Mutations in a minibinder against Sulfobacillus MinC

Target, the septum site-determining protein MinC (possibly one domain of it): MERTPKADEAQALETDKPQPKKRRNKSKGLSKPEVSAPFVERMLDRQSGFDFEEEARRHPTLLIRRTLRSGQRVRFYGNVVVLGDVNPGAEITAGGDIVVMGWLRGLAHAGAEGDGQAIVAAFRLNPTQLRIGHVIGRAPDQGEAVLPDVPEVAEVRDGRLVIDRWQKSVLTAVESL

Starting binder, 63 residues: MKTKLIIDFTVDGEKNRVTFTHDDSDDVTEEEVESLAASFLIRVIRENPNIEDFSVELEVEEE

Folding the sequences together gives this model.
Amino acid sequence: MERTPKADEAQALETDKPQPKKRRNKSKGLSKPEVSAPFVERMLDRQSGFDFEEEARRHPTLLIRRTLRSGQRVRFYGNVVVLGDVNPGAEITAGGDIVVMGWLRGLAHAGAEGDGQAIVAAFRLNPTQLRIGHVIGRAPDQGEAVLPDVPEVAEVRDGRLVIDRWQKSVLTAVESL
Amino acid sequence: MKTKLIIDFTVDGEKNRVTFTHDDSDDVTEEEVESLAASFLIRVIRENPNIEDFSVELEVEEE
Repeated sequence: MERTPKADEAQALETDKPQPKKRRNKSKGLSKPEVSAPFVERMLDRQSGFDFEEEARRHPTLLIRRTLRSGQRVRFYGNVVVLGDVNPGAEITAGGDIVVMGWLRGLAHAGAEGDGQAIVAAFRLNPTQLRIGHVIGRAPDQGEAVLPDVPEVAEVRDGRLVIDRWQKSVLTAVESL
Repeated sequence: MKTKLIIDFTVDGEKNRVTFTHDDSDDVTEEEVESLAASFLIRVIRENPNIEDFSVELEVEEE
């Protein structure tokens, strides 16, 4: 019995690509997005010749649907998205990007194989330590300075970590937690 | 059982909703659908610096 989702705090998430439950060549592919969204069509069309599904399979993203607490460590070769917070003492290491839909206060290492183009984004970016590729630093340009809860994105420019606003407008009400 | 991951966001004043749905009868696993949805989320973030009202919801329907 593996009670990983809730009680498995110190375990790194293993994604050695388990066999799908029962997979065969069916005509039915992935579920299509249900959207009346000219924006989404334009976004995909701007990438003319780009196969989003194939790209996502080559560089998969791990979705974590909970807050990571102290002592919990996540290591994944692709991208990592957290729907929740990353508390002090928690760690995420990703071969690609890291996105935290909450408060990032732990350690985050994006582009862990040396990809300096990786990003780290959070609704509130205040990590204990931030690494992108081979570049290490503390994230907060603002330190303890209070901004309106403004999402931020960290990236590497000219060998240094740079943090910019992720969104130009007010955060959603969700952040009020 | 059906699982929906719903991504809502506004860009340039236009509201968008993208839904990724998984049913136990699908050829793909729930993990594969979640991975695809999360990858889409990252792409939206990377390509839209003026994104607003961003939220993600998970909805599970039991039959």

The site combined a helical stretch of MinC, including Phe39, Val40, Met43 and Phe52, with a strand surface carrying Thr61, Leu63, Val81, Val99 and Met101, and loops bearing Arg65, Asp97 and Trp166. The binder met it with a helix and three strands. All structures and changes in binding described here were predicted, not measured. Each mutant was compared with the parent sequence, the best design up to that point.

Ser39Pro was computed to be highly unfavorable. The binder's helical Ser39 had rested against the target's Phe52 and hydrogen-bonded to its Thr61, and the mutant could not be placed reliably. Proline removes the hydroxyl and disrupts a helix backbone, and either could be responsible.

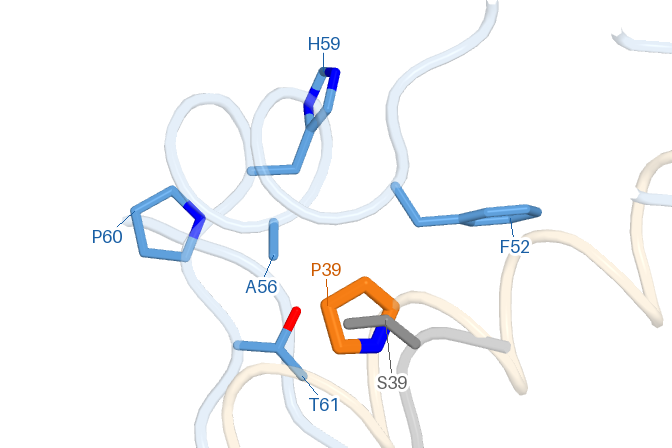
Ser39Pro near the target's Phe52 and Thr61, with the old side chain in gray, the new one in orange and target residues in blue. Each close-up shows one of several predicted models, with close polar atoms joined by dashes; a bond that most other predictions lack is treated as absent in the text.

Phe40Ala/Arg46Lys ranked far worse, with no trustworthy binding mode. On the binder's helix, Phe40 had lain against the target's Val40, Met43 and Phe52, while Arg46 had formed a salt bridge to Asp97, a hydrogen bond to the Gln117 backbone and a contact with Ile119. Alanine gives up the ring, and lysine keeps the charge but offers fewer hydrogen bonds. This mutant could not separate the two effects.

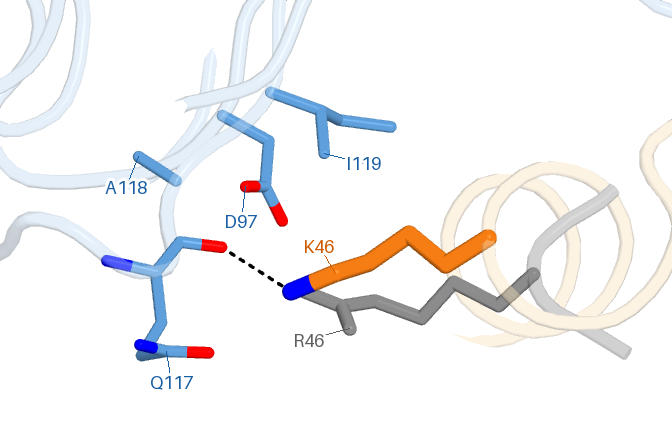
Arg46Lys beside the target's Asp97, Gln117 and Ile119.

For Glu34Tyr/Asn48Thr, the predicted effect was strongly negative. The binder's helical Glu34 had touched the target's Leu63 and paired with its Arg65, and Asn48, in a loop, had contacted the target's Phe39. The mutant's position was uncertain, so its contacts could not be read.

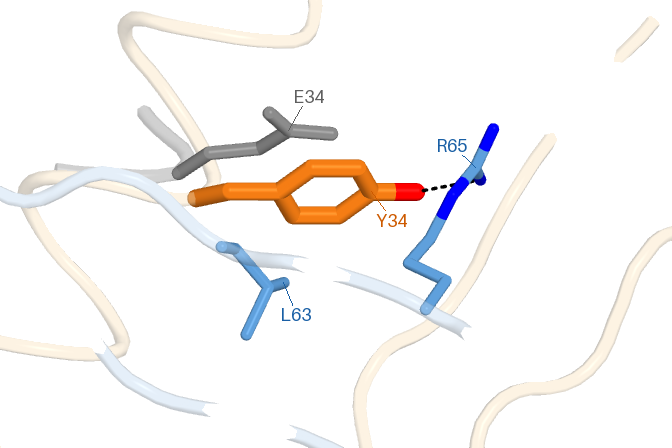
Glu34Tyr with the target's Leu63 and Arg65.

Glu34Phe was predicted to destabilize the complex severely, again leaving the docking unresolved. An aromatic ring at binder position 34 was therefore damaging by itself. Lost charge pairing with the target's Arg65, perhaps compounded by bulk, would fit both this and the tyrosine result.

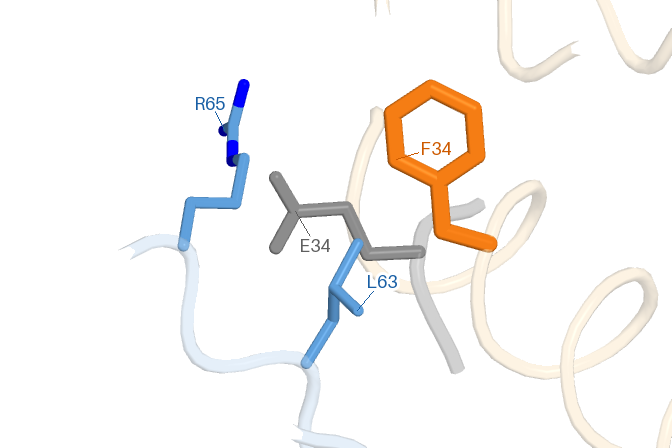
Glu34Phe with the target's Leu63 and Arg65.

Asn16Ile ranked worse. Both side chains, on the binder's second strand, touched the target's Phe39, but the binder shifted and its Glu47 reached the target's Met43. These contacts offered no clear reason for the decline.

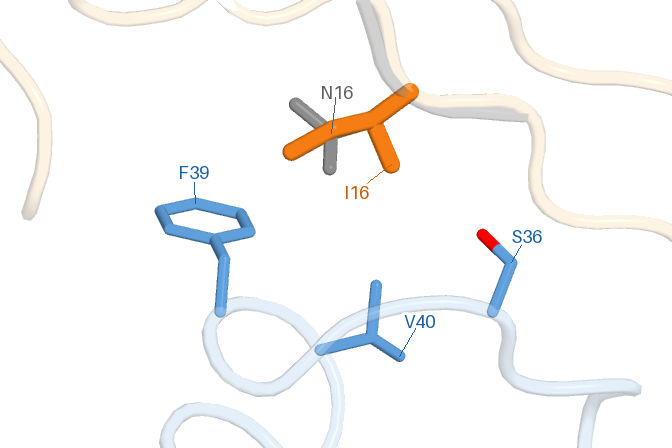
Asn16Ile near the target's Phe39 and Val40, with the old binder laid onto the new pose.

Leu58Asp was computed to be unfavorable. Leucine on the binder's third strand had leaned on the target's Arg65. Aspartate kept that contact and added a salt bridge, while the binder moved. The new ion pair may not have repaid the loss of a nonpolar side chain well suited to a strand.

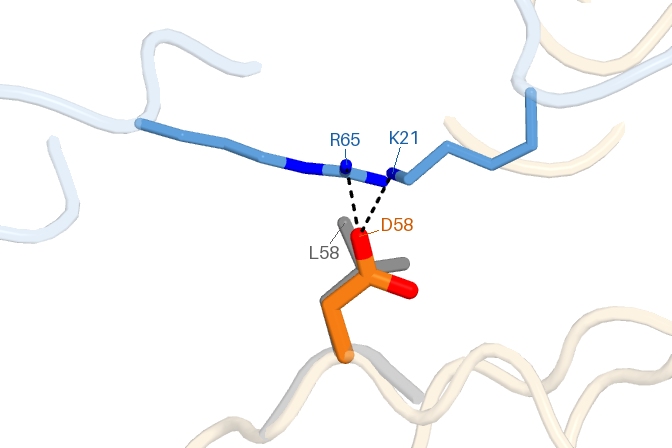
Leu58Asp near the target's Lys21 and Arg65, with the old binder laid onto the new pose.

Glu14Trp/Ala38Leu ranked much worse and yielded no dependable complex. Glu14, on the binder's second strand, had no steady partner, whereas the helical Ala38 sat against the target's Thr61, Leu63 and Val81. Crowding by leucine seemed the likelier cause, although the tryptophan could not be excluded.

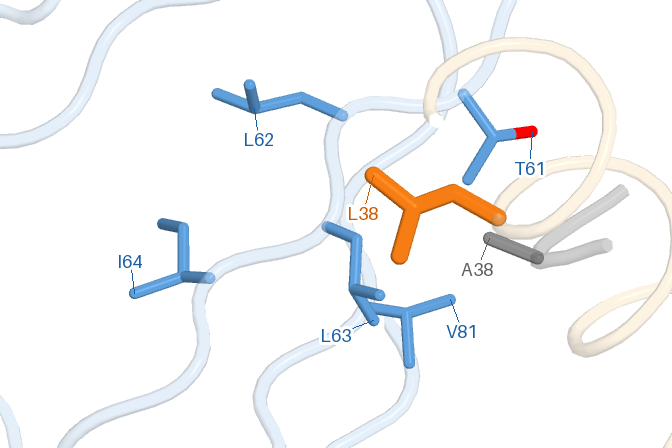
Ala38Leu near the target's Thr61, Leu63 and Val81, with the mutant laid onto the parent's pose.

The predicted effect of Ala38Pro was sharply negative, and the binder could not be docked with certainty. Proline probably distorted the helix just where alanine had brought it close to the target's Thr61, Leu63 and Val81.

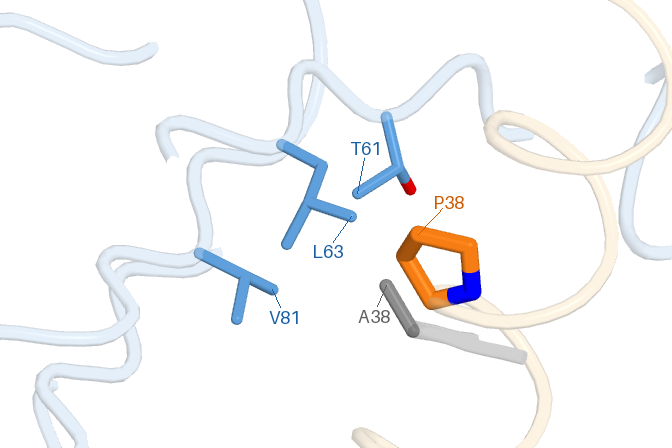
Ala38Pro facing the target's Thr61, Leu63 and Val81.

Arg43Ser was predicted to destabilize the complex. From the binder's helix, arginine had hydrogen-bonded to the target's Gln47 and lain against its Phe50 and Phe52. Serine only grazed those rings and Met43. Binder residues Asn16 and Glu47 gained contacts, while Asn48 and Phe54 lost some. A long cationic side chain suits aromatic faces, and serine was presumably too short to substitute.

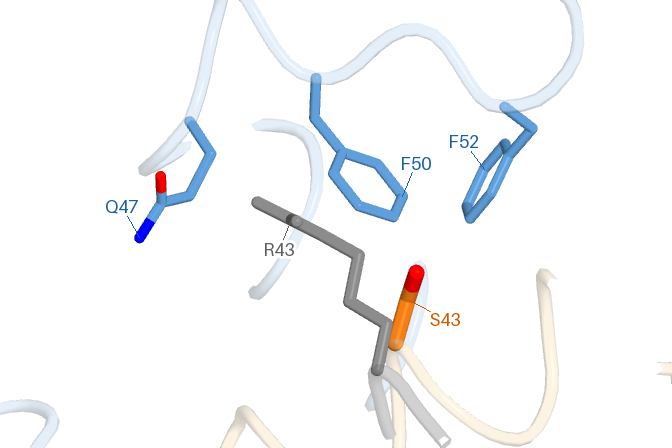
Arg43Ser with the target's Gln47, Phe50 and Phe52.

Ala38Gly/Ile51Leu was computed to be favorable and became the parent sequence. Glycine kept only faint contact with the target's Thr61, Leu63 and Val81. In a binder loop, Leu51 settled against the target's Trp166, which isoleucine had only brushed, and the binder's Leu41 gained the target's Val99. A closer approach of the helix or better coverage of the tryptophan could explain the gain, but neither mutation was tested alone.

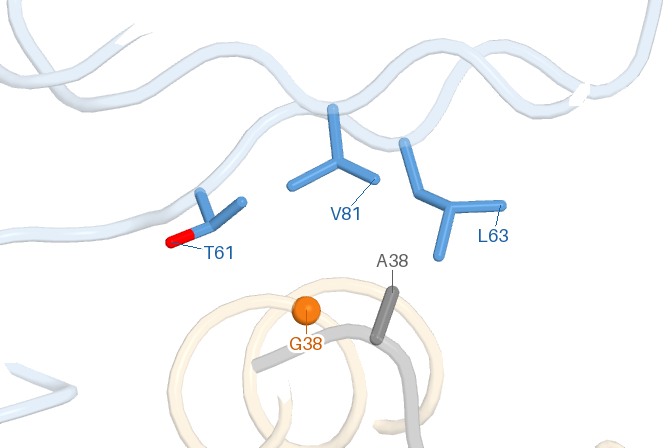
Ala38Gly facing the target's Thr61, Leu63 and Val81.

Phe40Ala, made on this new parent, ranked far worse. The binder's ring had contacted the target's Val40, Met43, Leu44 and Phe52, and alanine retained only Phe52. The binder shifted, and its Ser39 left Phe52 and bonded to the target's His59 backbone. The ring evidently anchored this hydrophobic patch, and its loss may have sufficed to explain the earlier double mutant.

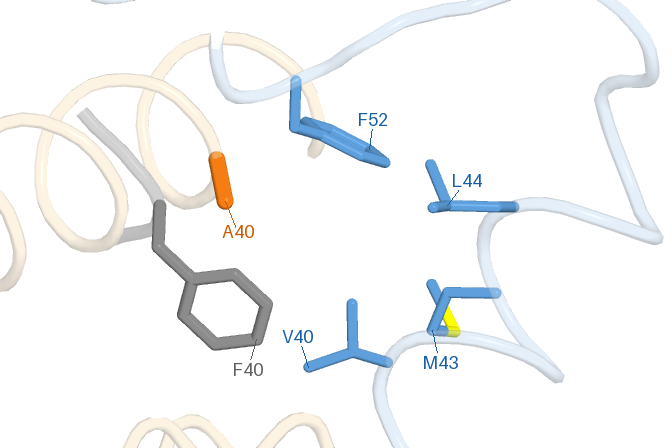
Phe40Ala among the target's Val40, Met43, Leu44 and Phe52.

Leu58Met was computed to be neutral and was not kept. Methionine preserved the contact with the target's Arg65 and also reached its Leu83. Set beside the aspartate result, this suggested that binder position 58 preferred a nonpolar side chain but gained little from extra reach.

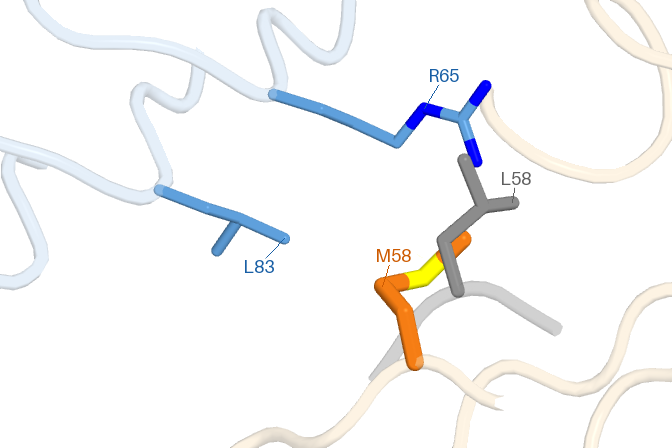
Leu58Met with the target's Arg65 and Leu83.

Val28Ile ranked about the same, so the parent sequence stood. Valine in this binder loop had touched the target's Leu30, whereas isoleucine only skimmed its Ser31, and the binder's Ser35 gained side-chain packing with the target's Thr61. The small exchanges appeared to balance.

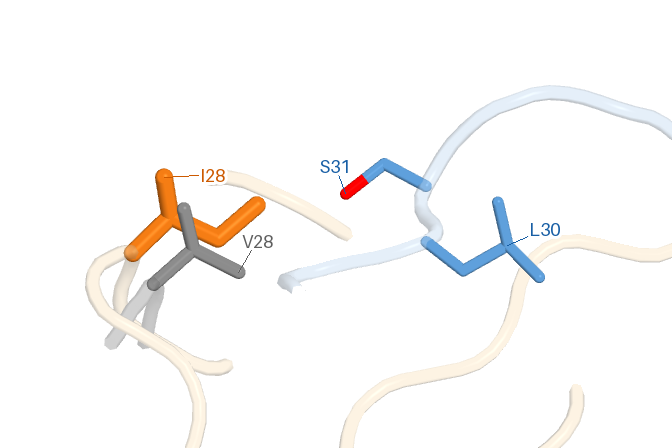
Val28Ile near the target's Leu30 and Ser31.

Glu30Leu was predicted to stabilize the complex and was carried forward. Glutamate in the binder's helix had formed a salt bridge with the target's Arg65, which leucine scarcely reached. The contacts did not explain the gain, though this bridge may have been redundant because the binder's Glu34 paired with the same arginine.

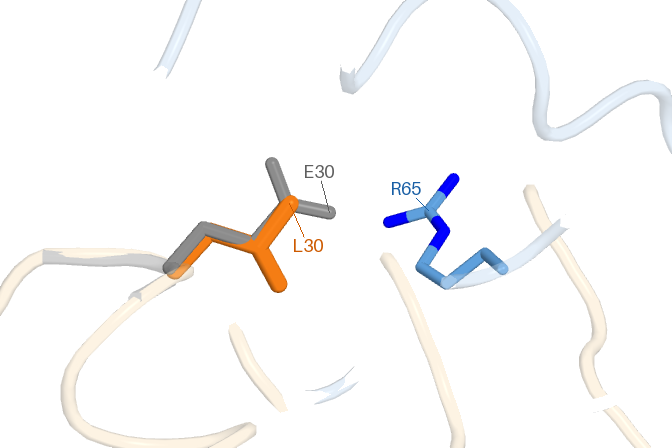
Glu30Leu beside the target's Arg65, with the old binder laid onto the new pose.

For Phe54Leu the predicted effect was positive, and it too entered the parent sequence. Both residues, on the binder's third strand, nestled against the target's Met101 and Trp166, while the binder's Leu41 lost its contact with the target's Val99. Leucine may have fitted the space more comfortably while remaining large enough to cover it.

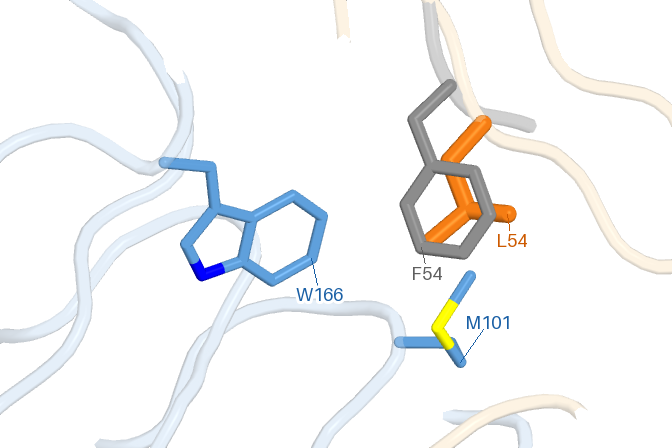
Phe54Leu against the target's Met101 and Trp166.

Arg46Leu ranked worse. Leucine kept the contact with the target's Ile119 but lost the salt bridge to Asp97 and the hydrogen bond to the Gln117 backbone, and the binder shifted. The polar tip of arginine thus seemed to supply something that nonpolar contact could not.

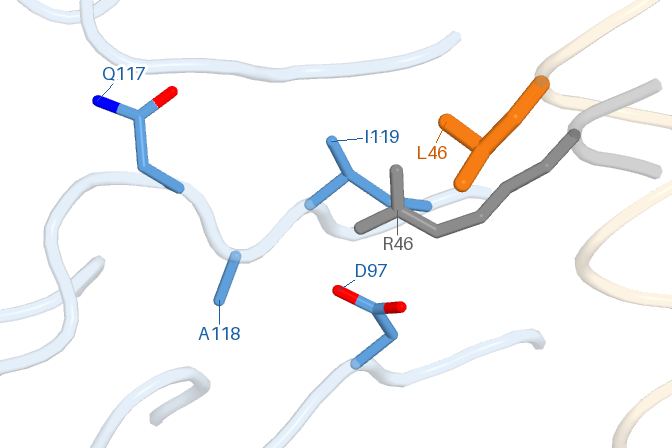
Arg46Leu beside the target's Asp97, Gln117 and Ile119.

Glu34Leu/Leu54Ala was computed to be very unfavorable, with no credible placement of the binder. It removed the acid that paired with the target's Arg65 and shortened the side chain covering its Met101 and Trp166. Earlier results cast suspicion on the loss of Glu34, but either mutation could have contributed.

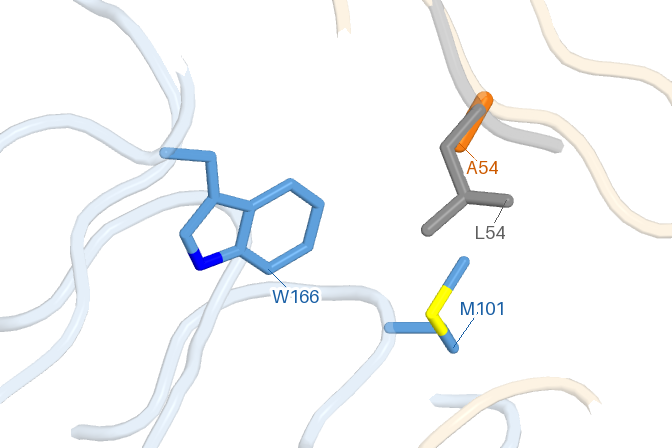
Leu54Ala near the target's Met101 and Trp166, with the mutant laid onto the parent's pose.

The best design carried Glu30Leu/Ala38Gly/Ile51Leu/Phe54Leu. It ranked far better than the start, and its interface was predicted with confidence.

Final sequence: MKTKLIIDFTVDGEKNRVTFTHDDSDDVTLEEVESLAGSFLIRVIRENPNLEDLSVELEVEEE

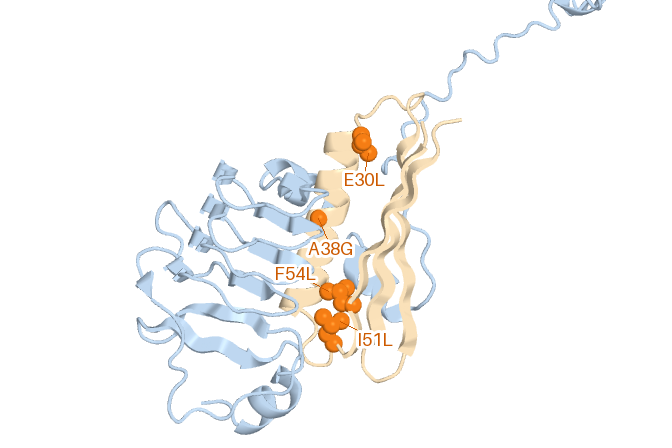
The final complex, with the target in pale blue, the binder in pale orange and side chains that differ from the start as orange spheres.

For this target, the predictions favored an intact binder helix with Phe40 filling the patch formed by the target's Val40, Met43, Leu44 and Phe52. Along that helix they favored an acid at position 34 for the target's Arg65, a small hydroxyl at 39 for Thr61, and arginines at 43 and 46 for the Phe50 and Phe52 rings and for Asp97, respectively. Beyond the helix, they favored leucine at 54 against the target's Met101 and Trp166 and a nonpolar residue at 58. Glycine at 38 and leucine at 51 were supported only as a pair.

The predictions argued against proline at binder positions 38 and 39, aromatics at 34, truncation at 40 or 43, isoleucine at 16 and probably bulk at 38. They did not reward salt bridges as such, since adding one to the target's Arg65 from position 58 ranked worse and removing one from position 30 ranked better.